The target is a bacterial heavy metal-binding protein.

Target sequence: MITLNVVGMTCNHCVHSVTTALQAVAGVENVSVNLQDGRARVDGKADPQALVRAVEGEGYKAKVLESR

Starting nanobody, numbered sequentially along its chain: QVKLQESGGGLVQPGESLTLSCAVSVRISIDFDLGWYRQAPGKQREMVASIGGNGRTNYLDSVKGRFTVSRDNTKNTVKLQMNSLKPEDTAIYYCNARRSAGGTISAYWGQGTQVTVSS

Folding the sequences together gives this model.
């Protein structure tokens, strides 16, 4: 499981956009994005940097906090 | 943990029909949006059909009038009826579920089922 810190999500539309971008990355199985803590949790065999790039492509800042 | 299992794929001739089914491992309620995506070789995964908790549906323009999505909340299933199949419909079809609750969106993919329409 990979956990990202995502900065700039301020509404449910933002959470939806980030969820869609993460789901499109190769190897992603499950995604959970929470507005209040700014965290995206991703299950599967995705490249952590591809996840960061996907979130940044939507206009938010992201960094990997944890990968397993 | 939500698991999605697709079934009903196969090899068919142009003009034939298939019905895909997706079993969801948890109770599906009005906070679930469900749908079908497909991915052809070398292409990005694209939305084919979606059905919300209120029953509203959306379709990819190229499948409108040919494909019908439906859900049965009592059986925890979502189905895709595919009529008048064409070779360009050949792809792996994935079930997708999204649950929105309390500021969290959770999203899940199935493993996919192959649909092949011979040319």
């Amino acid at each position: 499981m990979i956990t990202l810190n995502v900065v700039g999500m301020t509404c449910n539309h933002c959470v939806h956009s980030v969820t869609t971008a993460l789901q499109a990355v190769a190897g992603v199985e499950n995604v959970s994005v929470n507005l209040q803590d700014g965290r995206a949790r991703v299950d599967g065999k995705a490249d952590p940097q591809a996840l960061v790039r996907a979130v940044e492509g939507e206009g938010y800042k992201a960094k990997v906090l944890e990968s397993r | 943990q939500v698991k999605l299992q697709e079934s009903g794929g196969g090899l068919v001739q142009p003009g034939e029909s298939l019905t895909l089914s997706c079993a969801v491992s948890v109770r599906i309620s009005i906070d679930f949006d469900l749908g079908w995506y497909r991915q052809a070789p070398g292409k990005q995964r694209e939305m084919v059909a979606s059905i919300g908790g209120n029953g509203r549906t959306n379709y990819l323009d190229s499948v409108k009038g040919r494909f019908t999505v439906s859900r049965d909340n009592t059986k925890n299933t979502v189905k895709l009826q595919m009529n008048s199949l064409k070779p360009e419909d050949t792809a792996i079809y994935y079930c997708n579920a999204r649950r929105s609750a309390g500021g969290t969106i959770s999203a899940y993919w199935g493993q996919g089922t192959q649909v092949t329409v011979s040319s």

All structures and binding verdicts here come from computation, and none has been measured.

Problem: Give a verdict on A to S at position 107 of the binder: is predicted binding tighter, looser or the same?

Solution: Tighter. In the binder's CDR3 loop, A107 rests against Q23 on the target's helix and pairs its backbone with the target strand at V31. Serine keeps both contacts and adds a hydrogen bond to Q23, while binder N96 loses its own bond to that residue. A small hydroxyl seems well suited to reaching this amide. The mutant becomes the best design so far.

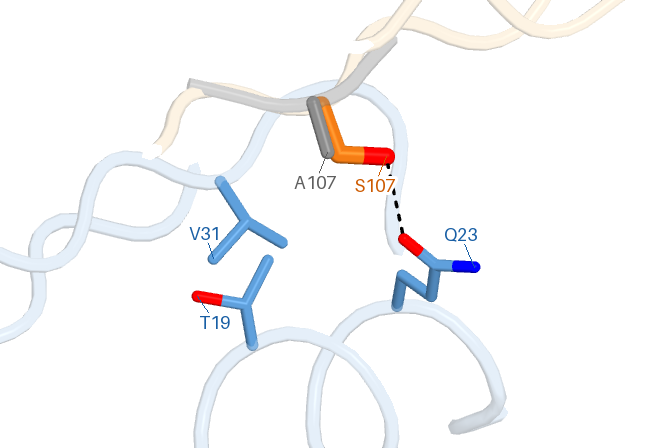
A to S at position 107, with the old side chain gray, the new one orange and target T19, Q23 and V31 blue. Here and below, any dashes link polar atoms that lie close in one sampled model; a bond that most other predictions lack is treated as absent in the text.

Problem: Could R to N at position 98 strengthen predicted binding?

Solution: No, it likely weakens it greatly. R98, also in CDR3, lies against target T19 and hydrogen-bonds to T20. With asparagine, the binder cannot be placed reliably, perhaps because the shorter, neutral side chain falls short of the helix. R98 stays.

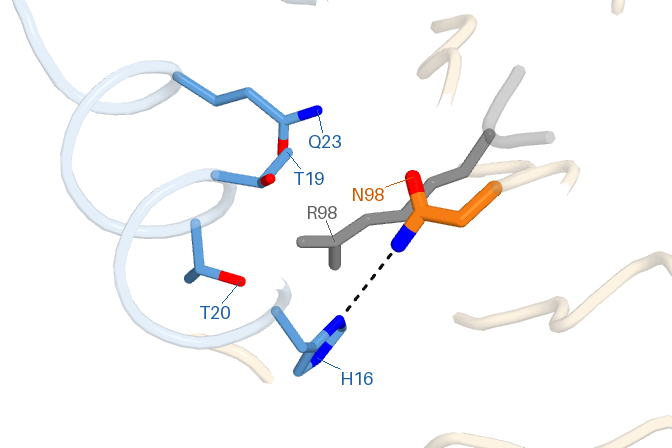
R to N at position 98, with target H16, T19, T20 and Q23.

Problem: Classify R to H at position 98 with S to D at position 106: is the mutant predicted to be affinity-enhancing, affinity-reducing or neutral?

Solution: Strongly affinity-reducing in the model, with no dependable complex. Histidine lacks the reach of R98, and aspartate adds charge where S106 only grazes target V31 and S32. Either could be responsible, and neither is kept.

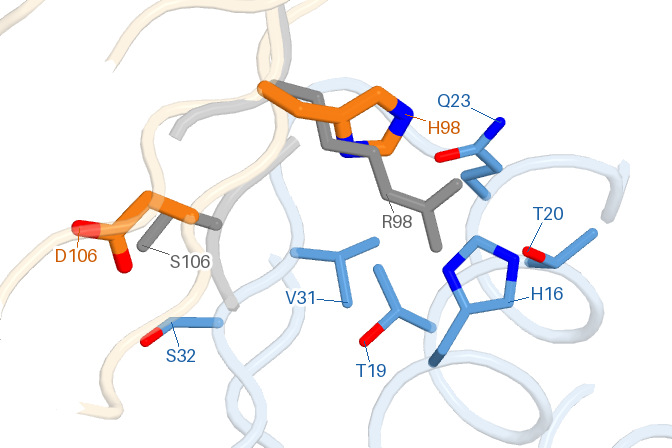
R to H at position 98 and S to D at position 106, overlaid on the earlier pose, with target T19, T20, V31 and S32.

Problem: Is predicted binding tighter, looser or the same with R to K at position 98 and S to K at position 106?

Solution: Much looser, and the binder's placement is uncertain. Lysine preserves the positive charge at 98 but lacks arginine's flat, branched hydrogen-bonding tip. Charge alone may be insufficient, although the long new side chain at 106 clouds that reading. Both are dropped.

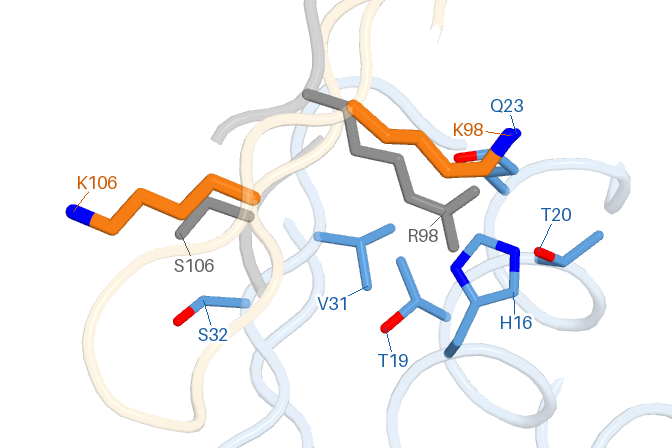
R to K at position 98 and S to K at position 106, with target T19, T20, V31 and S32.

Problem: Could R to H at position 98 with S to V at position 106 boost predicted binding?

Solution: No, it likely falls sharply, and no trustworthy complex emerges. Valine is uncharged and generally comfortable in strands, yet this pair fares poorly too. Suspicion falls on the shared loss of R98, which remains in the design along with S106.

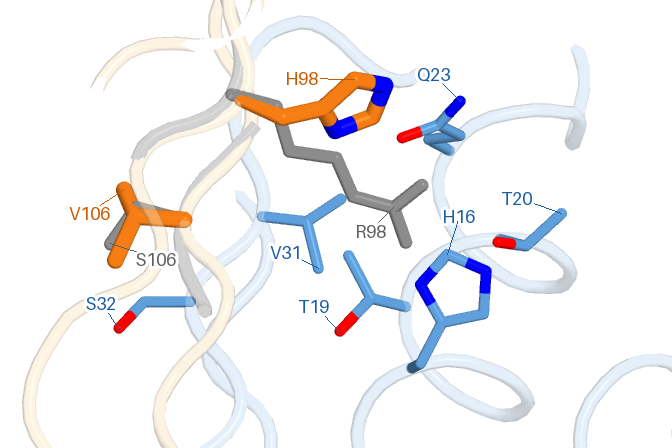
R to H at position 98 and S to V at position 106, overlaid on the earlier pose, with target T19, T20, V31 and S32.

Problem: How would you classify the predicted effect on affinity of I to P at position 105 with S to I at position 107?

Solution: A large reduction is predicted, with no reliable binding position. I105 packs against target V15, H16 and T19 and pairs its backbone with V33. Proline has no backbone NH to offer that pairing, while isoleucine at 107 removes the hydroxyl that bonds to Q23. Either could hurt, and both are discarded.

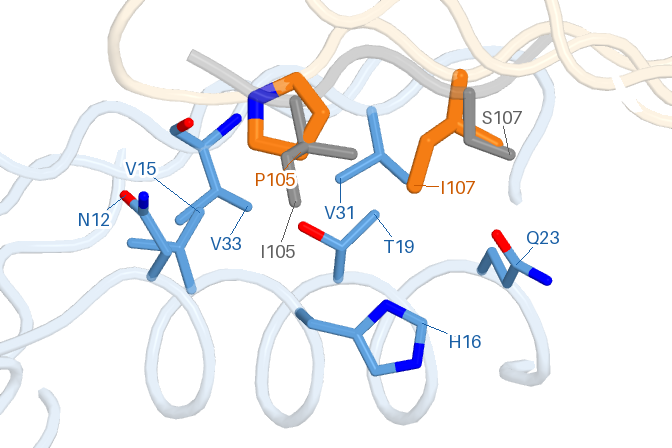
I to P at position 105 and S to I at position 107, overlaid on the earlier pose, with target V15, H16, Q23 and V33.

Problem: Give a verdict on G to S at position 53 with I to E at position 105: tighter, looser or the same predicted binding?

Solution: Much tighter. E105 gives up isoleucine's packing on target V15, but still lies against H16 and T19, keeps the backbone bond to V33 and gains a hydrogen bond to H16. A carboxylate is a natural partner for histidine. Position 53, in CDR2, has no lasting target contact before or after, so E105 is the likelier cause, though it is not tested alone. Both changes enter the best design so far.

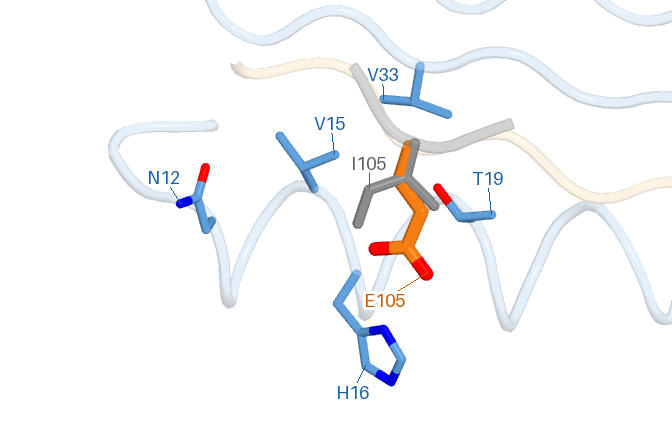
I to E at position 105, with target V15, H16, T19 and V33.

Problem: Could S to L at position 100 with S to D at position 106 improve predicted binding?

Solution: No, it likely reduces binding. In CDR3, L100 reaches target N12 where serine had no steady contact, and D106 turns a glancing touch into a hydrogen bond with S32. However, binder R98 loses a bond it makes to Q23 in the current design. That loss may outweigh the gains, and both serines stay.

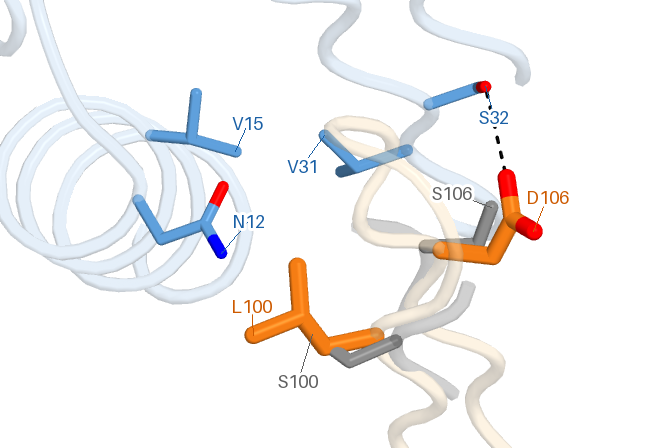
S to L at position 100 and S to D at position 106, with target N12, V31 and S32.

Problem: With S53 and E105 now present, is R to H at position 98 with S to D at position 106 predicted to enhance affinity, reduce it or leave it level?

Solution: It is predicted to reduce affinity greatly, leaving no credible complex. Here R98 hydrogen-bonds to target H16, including its backbone, and to T20 and Q23, a span histidine probably cannot cover. D106 still allows a defined complex in the previous mutant, which points toward H98 as the larger problem. Neither is adopted.

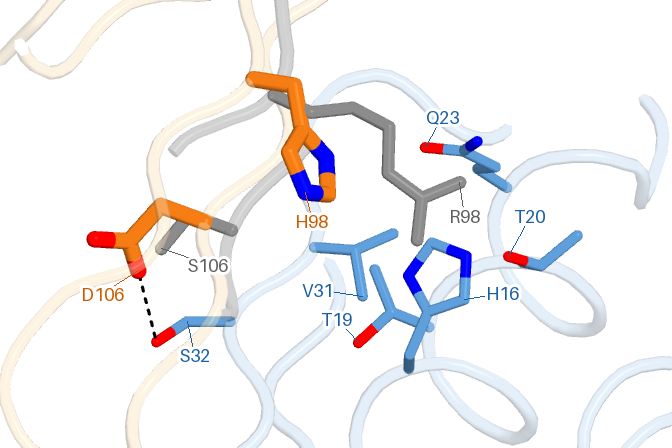
R to H at position 98 and S to D at position 106, with target H16, T20, Q23 and S32.

Problem: Do E to I at position 105 and S to P at position 106 make predicted binding tighter, looser or the same?

Solution: Far looser, with the binder's position unresolved. Isoleucine cannot hydrogen-bond to target H16 through its side chain, but earlier designs accommodate it. Proline may therefore add damage by distorting the stretch that pairs with V31 and V33. E105 and S106 remain.

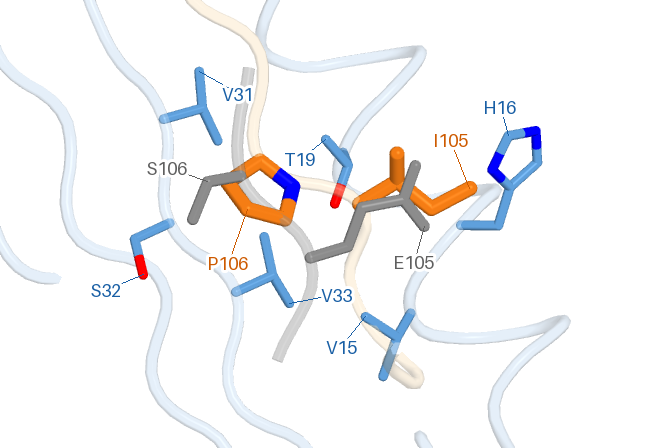
E to I at position 105 and S to P at position 106, overlaid on the earlier pose, with target H16, V31, S32 and V33.

Problem: Could G to R at position 103 with T to K at position 104 strengthen predicted binding?

Solution: No, it likely weakens it severely, and the complex becomes uncertain. In CDR3, G103 makes a backbone hydrogen bond with L35 in a target loop, and T104 bonds to N34. Neighboring long, positive side chains may unsettle this end of the pairing, though their effects cannot be separated. Both are set aside.

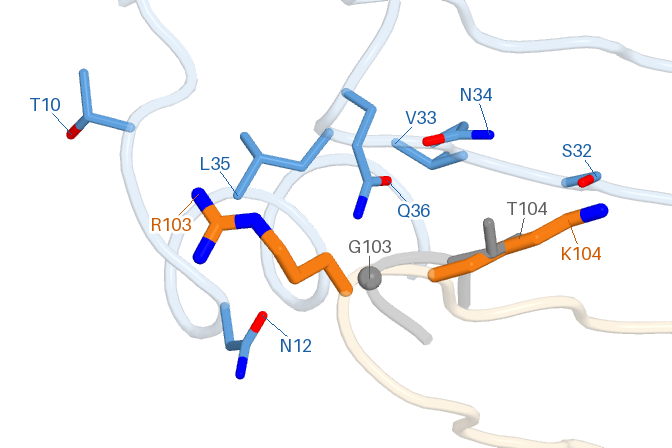
G to R at position 103 and T to K at position 104, with target N34, L35 and Q36.

Problem: Classify G to P at position 103 with Y to H at position 108: affinity-enhancing, affinity-reducing or neutral in the prediction?

Solution: Affinity-enhancing, as modelled. P103 keeps the backbone bond to target L35 and adds packing against Q36, and its ring may steady the loop. Near the end of CDR3, H108 hydrogen-bonds to target N30, against which tyrosine only rested. Binder S106 also settles against S32. Either change could supply the gain, and this mutant is now the best design so far.

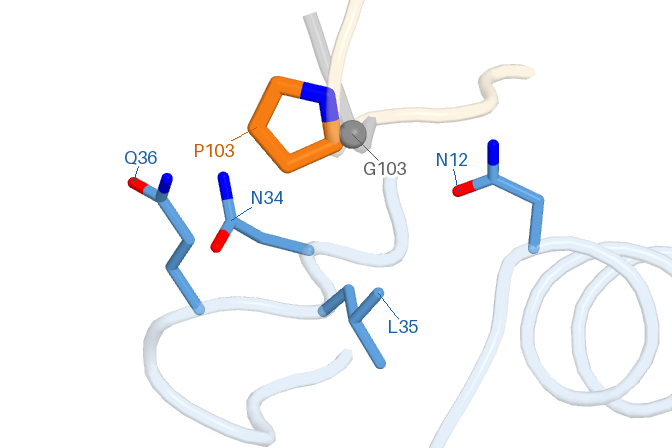
G to P at position 103, with target N34, L35 and Q36.

Problem: What is your verdict on E to Y at position 105: tighter, looser or the same predicted binding?

Solution: Much looser, with no dependable placement. Tyrosine removes the carboxylate that bonds to target H16 and brings a large ring between the helix and strand. Since isoleucine also lacks that carboxylate yet gives a defined complex in earlier designs, bulk is a plausible culprit. E105 stays.

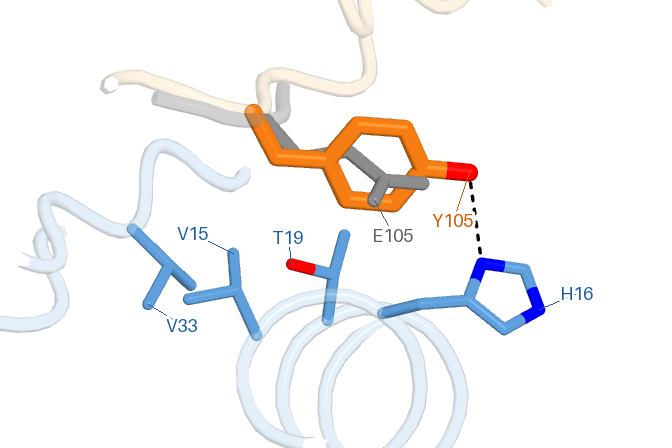
E to Y at position 105, with target V15, H16, T19 and V33.

Problem: Could R to Y at position 98 with T to F at position 104 boost predicted binding?

Solution: No, it likely drops steeply. Y98 still hydrogen-bonds to target H16, but loses arginine's bonds to T20 and the H16 backbone, along with its packing on T19 and T20. F104 trades the hydrogen bond to N34 for packing on S32 and N34, and binder P103 gains contact with L35. The added packing apparently cannot make up for what is lost, so neither change is kept.

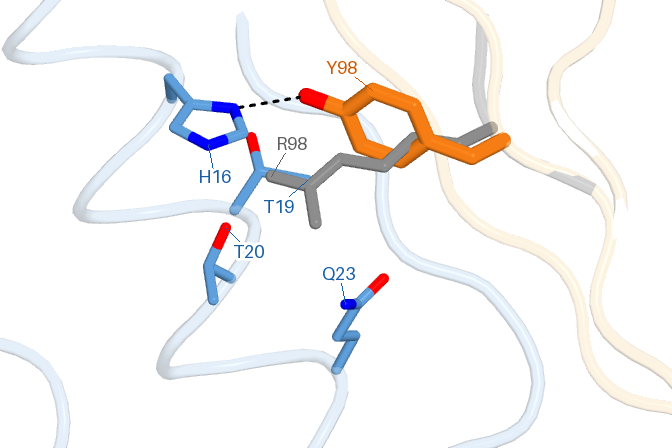
R to Y at position 98, with target H16, T19, T20 and Q23.

Problem: Are T to I at position 104 and S to K at position 107 together predicted to be affinity-enhancing, affinity-reducing or neutral?

Solution: Heavily affinity-reducing, by prediction, and no convincing complex forms. Isoleucine keeps threonine's branching but lacks a hydroxyl for target N34, while lysine may be too long for the space beside Q23. Blame cannot be divided, and both are rejected.

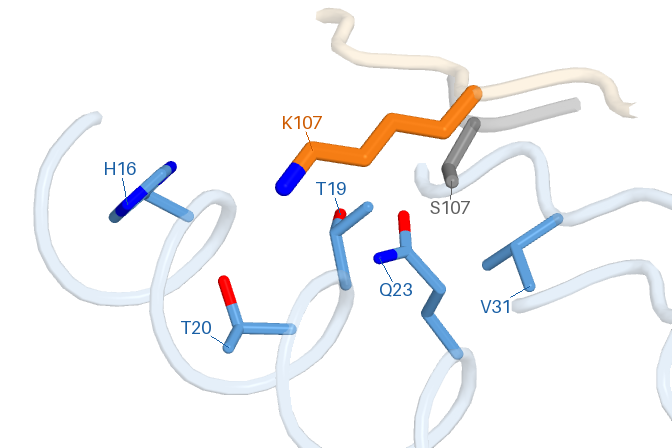
S to K at position 107, with target T19, Q23 and V31.

Problem: With E to F at position 105 and S to T at position 107, is predicted binding tighter, looser or the same?

Solution: Far looser, with the binder's placement in doubt. Like tyrosine, phenylalanine puts a ring where glutamate meets target H16. Threonine retains a hydroxyl for Q23 but adds a methyl group. The ring could account for the result, leaving threonine's effect unknown. E105 and S107 remain.

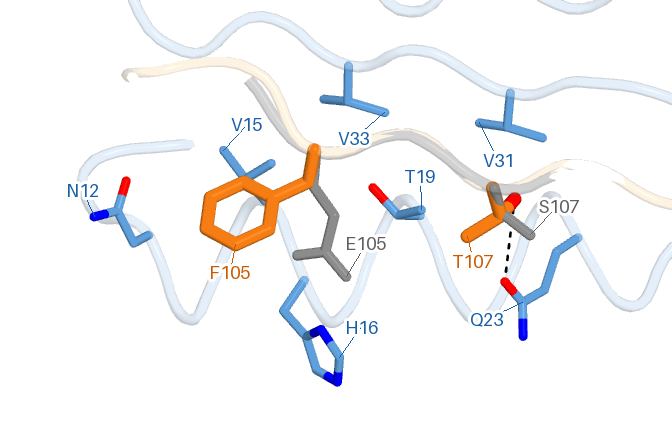
E to F at position 105 and S to T at position 107, with target H16, T19, Q23 and V31.

Problem: Could S to L at position 107 improve predicted binding?

Solution: No, it likely falls greatly, and the model finds no reliable complex. Leucine removes the hydroxyl that bonds to target Q23, but alanine manages without it in the starting design. Crowding beside the backbone pairing with V31 is therefore the likelier explanation. S107 stays.

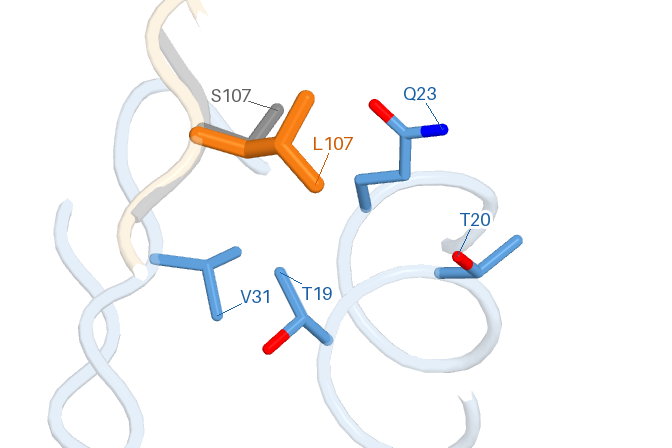
S to L at position 107, with target T19, Q23 and V31.

Problem: Classify N to D at position 96 with T to A at position 104 by its predicted effect: affinity-enhancing, affinity-reducing or neutral?

Solution: Strongly affinity-reducing in the prediction, with no settled binding position. N96, early in CDR3, now only brushes target Q23, and aspartate adds a charge there. Alanine removes the hydroxyl that bonds to N34. Either may matter, and neither is carried forward.

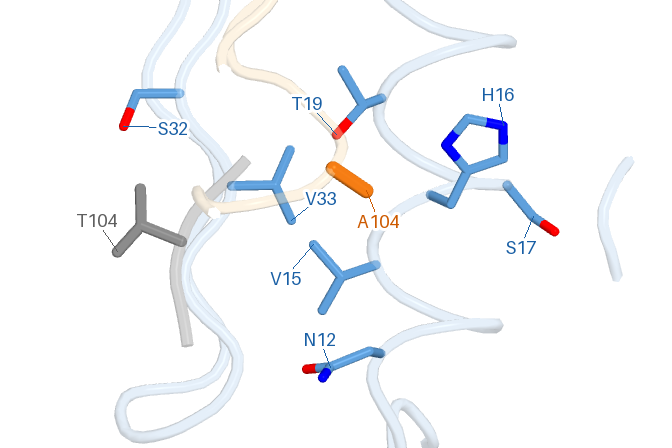
T to A at position 104, overlaid on the earlier pose, with target S32 and V33.

The best design overall carries S53, P103, E105, S107 and H108. It is predicted to bind far better than the start, with a confidently modelled interface.

Final sequence: QVKLQESGGGLVQPGESLTLSCAVSVRISIDFDLGWYRQAPGKQREMVASIGSNGRTNYLDSVKGRFTVSRDNTKNTVKLQMNSLKPEDTAIYYCNARRSAGPTESSHWGQGTQVTVSS

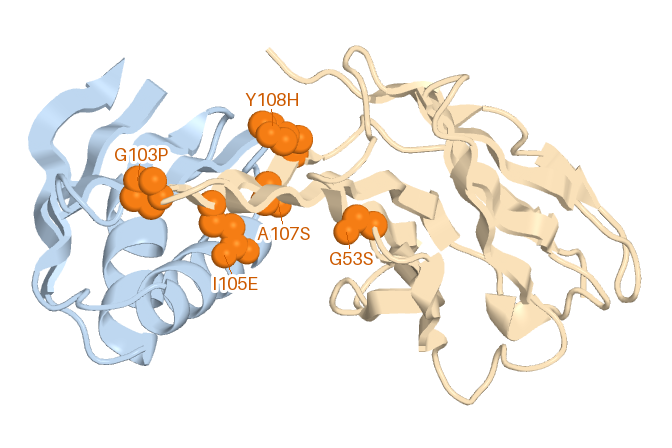
The whole final complex, with the target pale blue, the binder pale orange and the side chains that differ from the start as orange spheres.

For this target, the predictions favor a binder that runs alongside its strand while reaching polar side chains toward its helix. The backbones of binder P103, E105, S107 and framework residue W109 pair with target L35, V33, V31 and E29, respectively, and W109 also bonds to the backbone of Q23.

On the helix side, they favor arginine at binder position 98 for target H16, T19 and T20, glutamate at 105 for H16, and a small serine at 107 for Q23. Along the strand and loop, they favor threonine at 104 for N34, serine at 106 for S32, proline at 103 against Q36 and histidine at 108 for N30, although the evidence for these and for E105 rests largely on paired changes.

The predictions argue against replacing R98, placing aromatic rings at 105 or adding bulk at 107. Less certainly, they also disfavor removing the hydroxyl at 104 and putting proline at 105 or 106, in the middle of the paired stretch.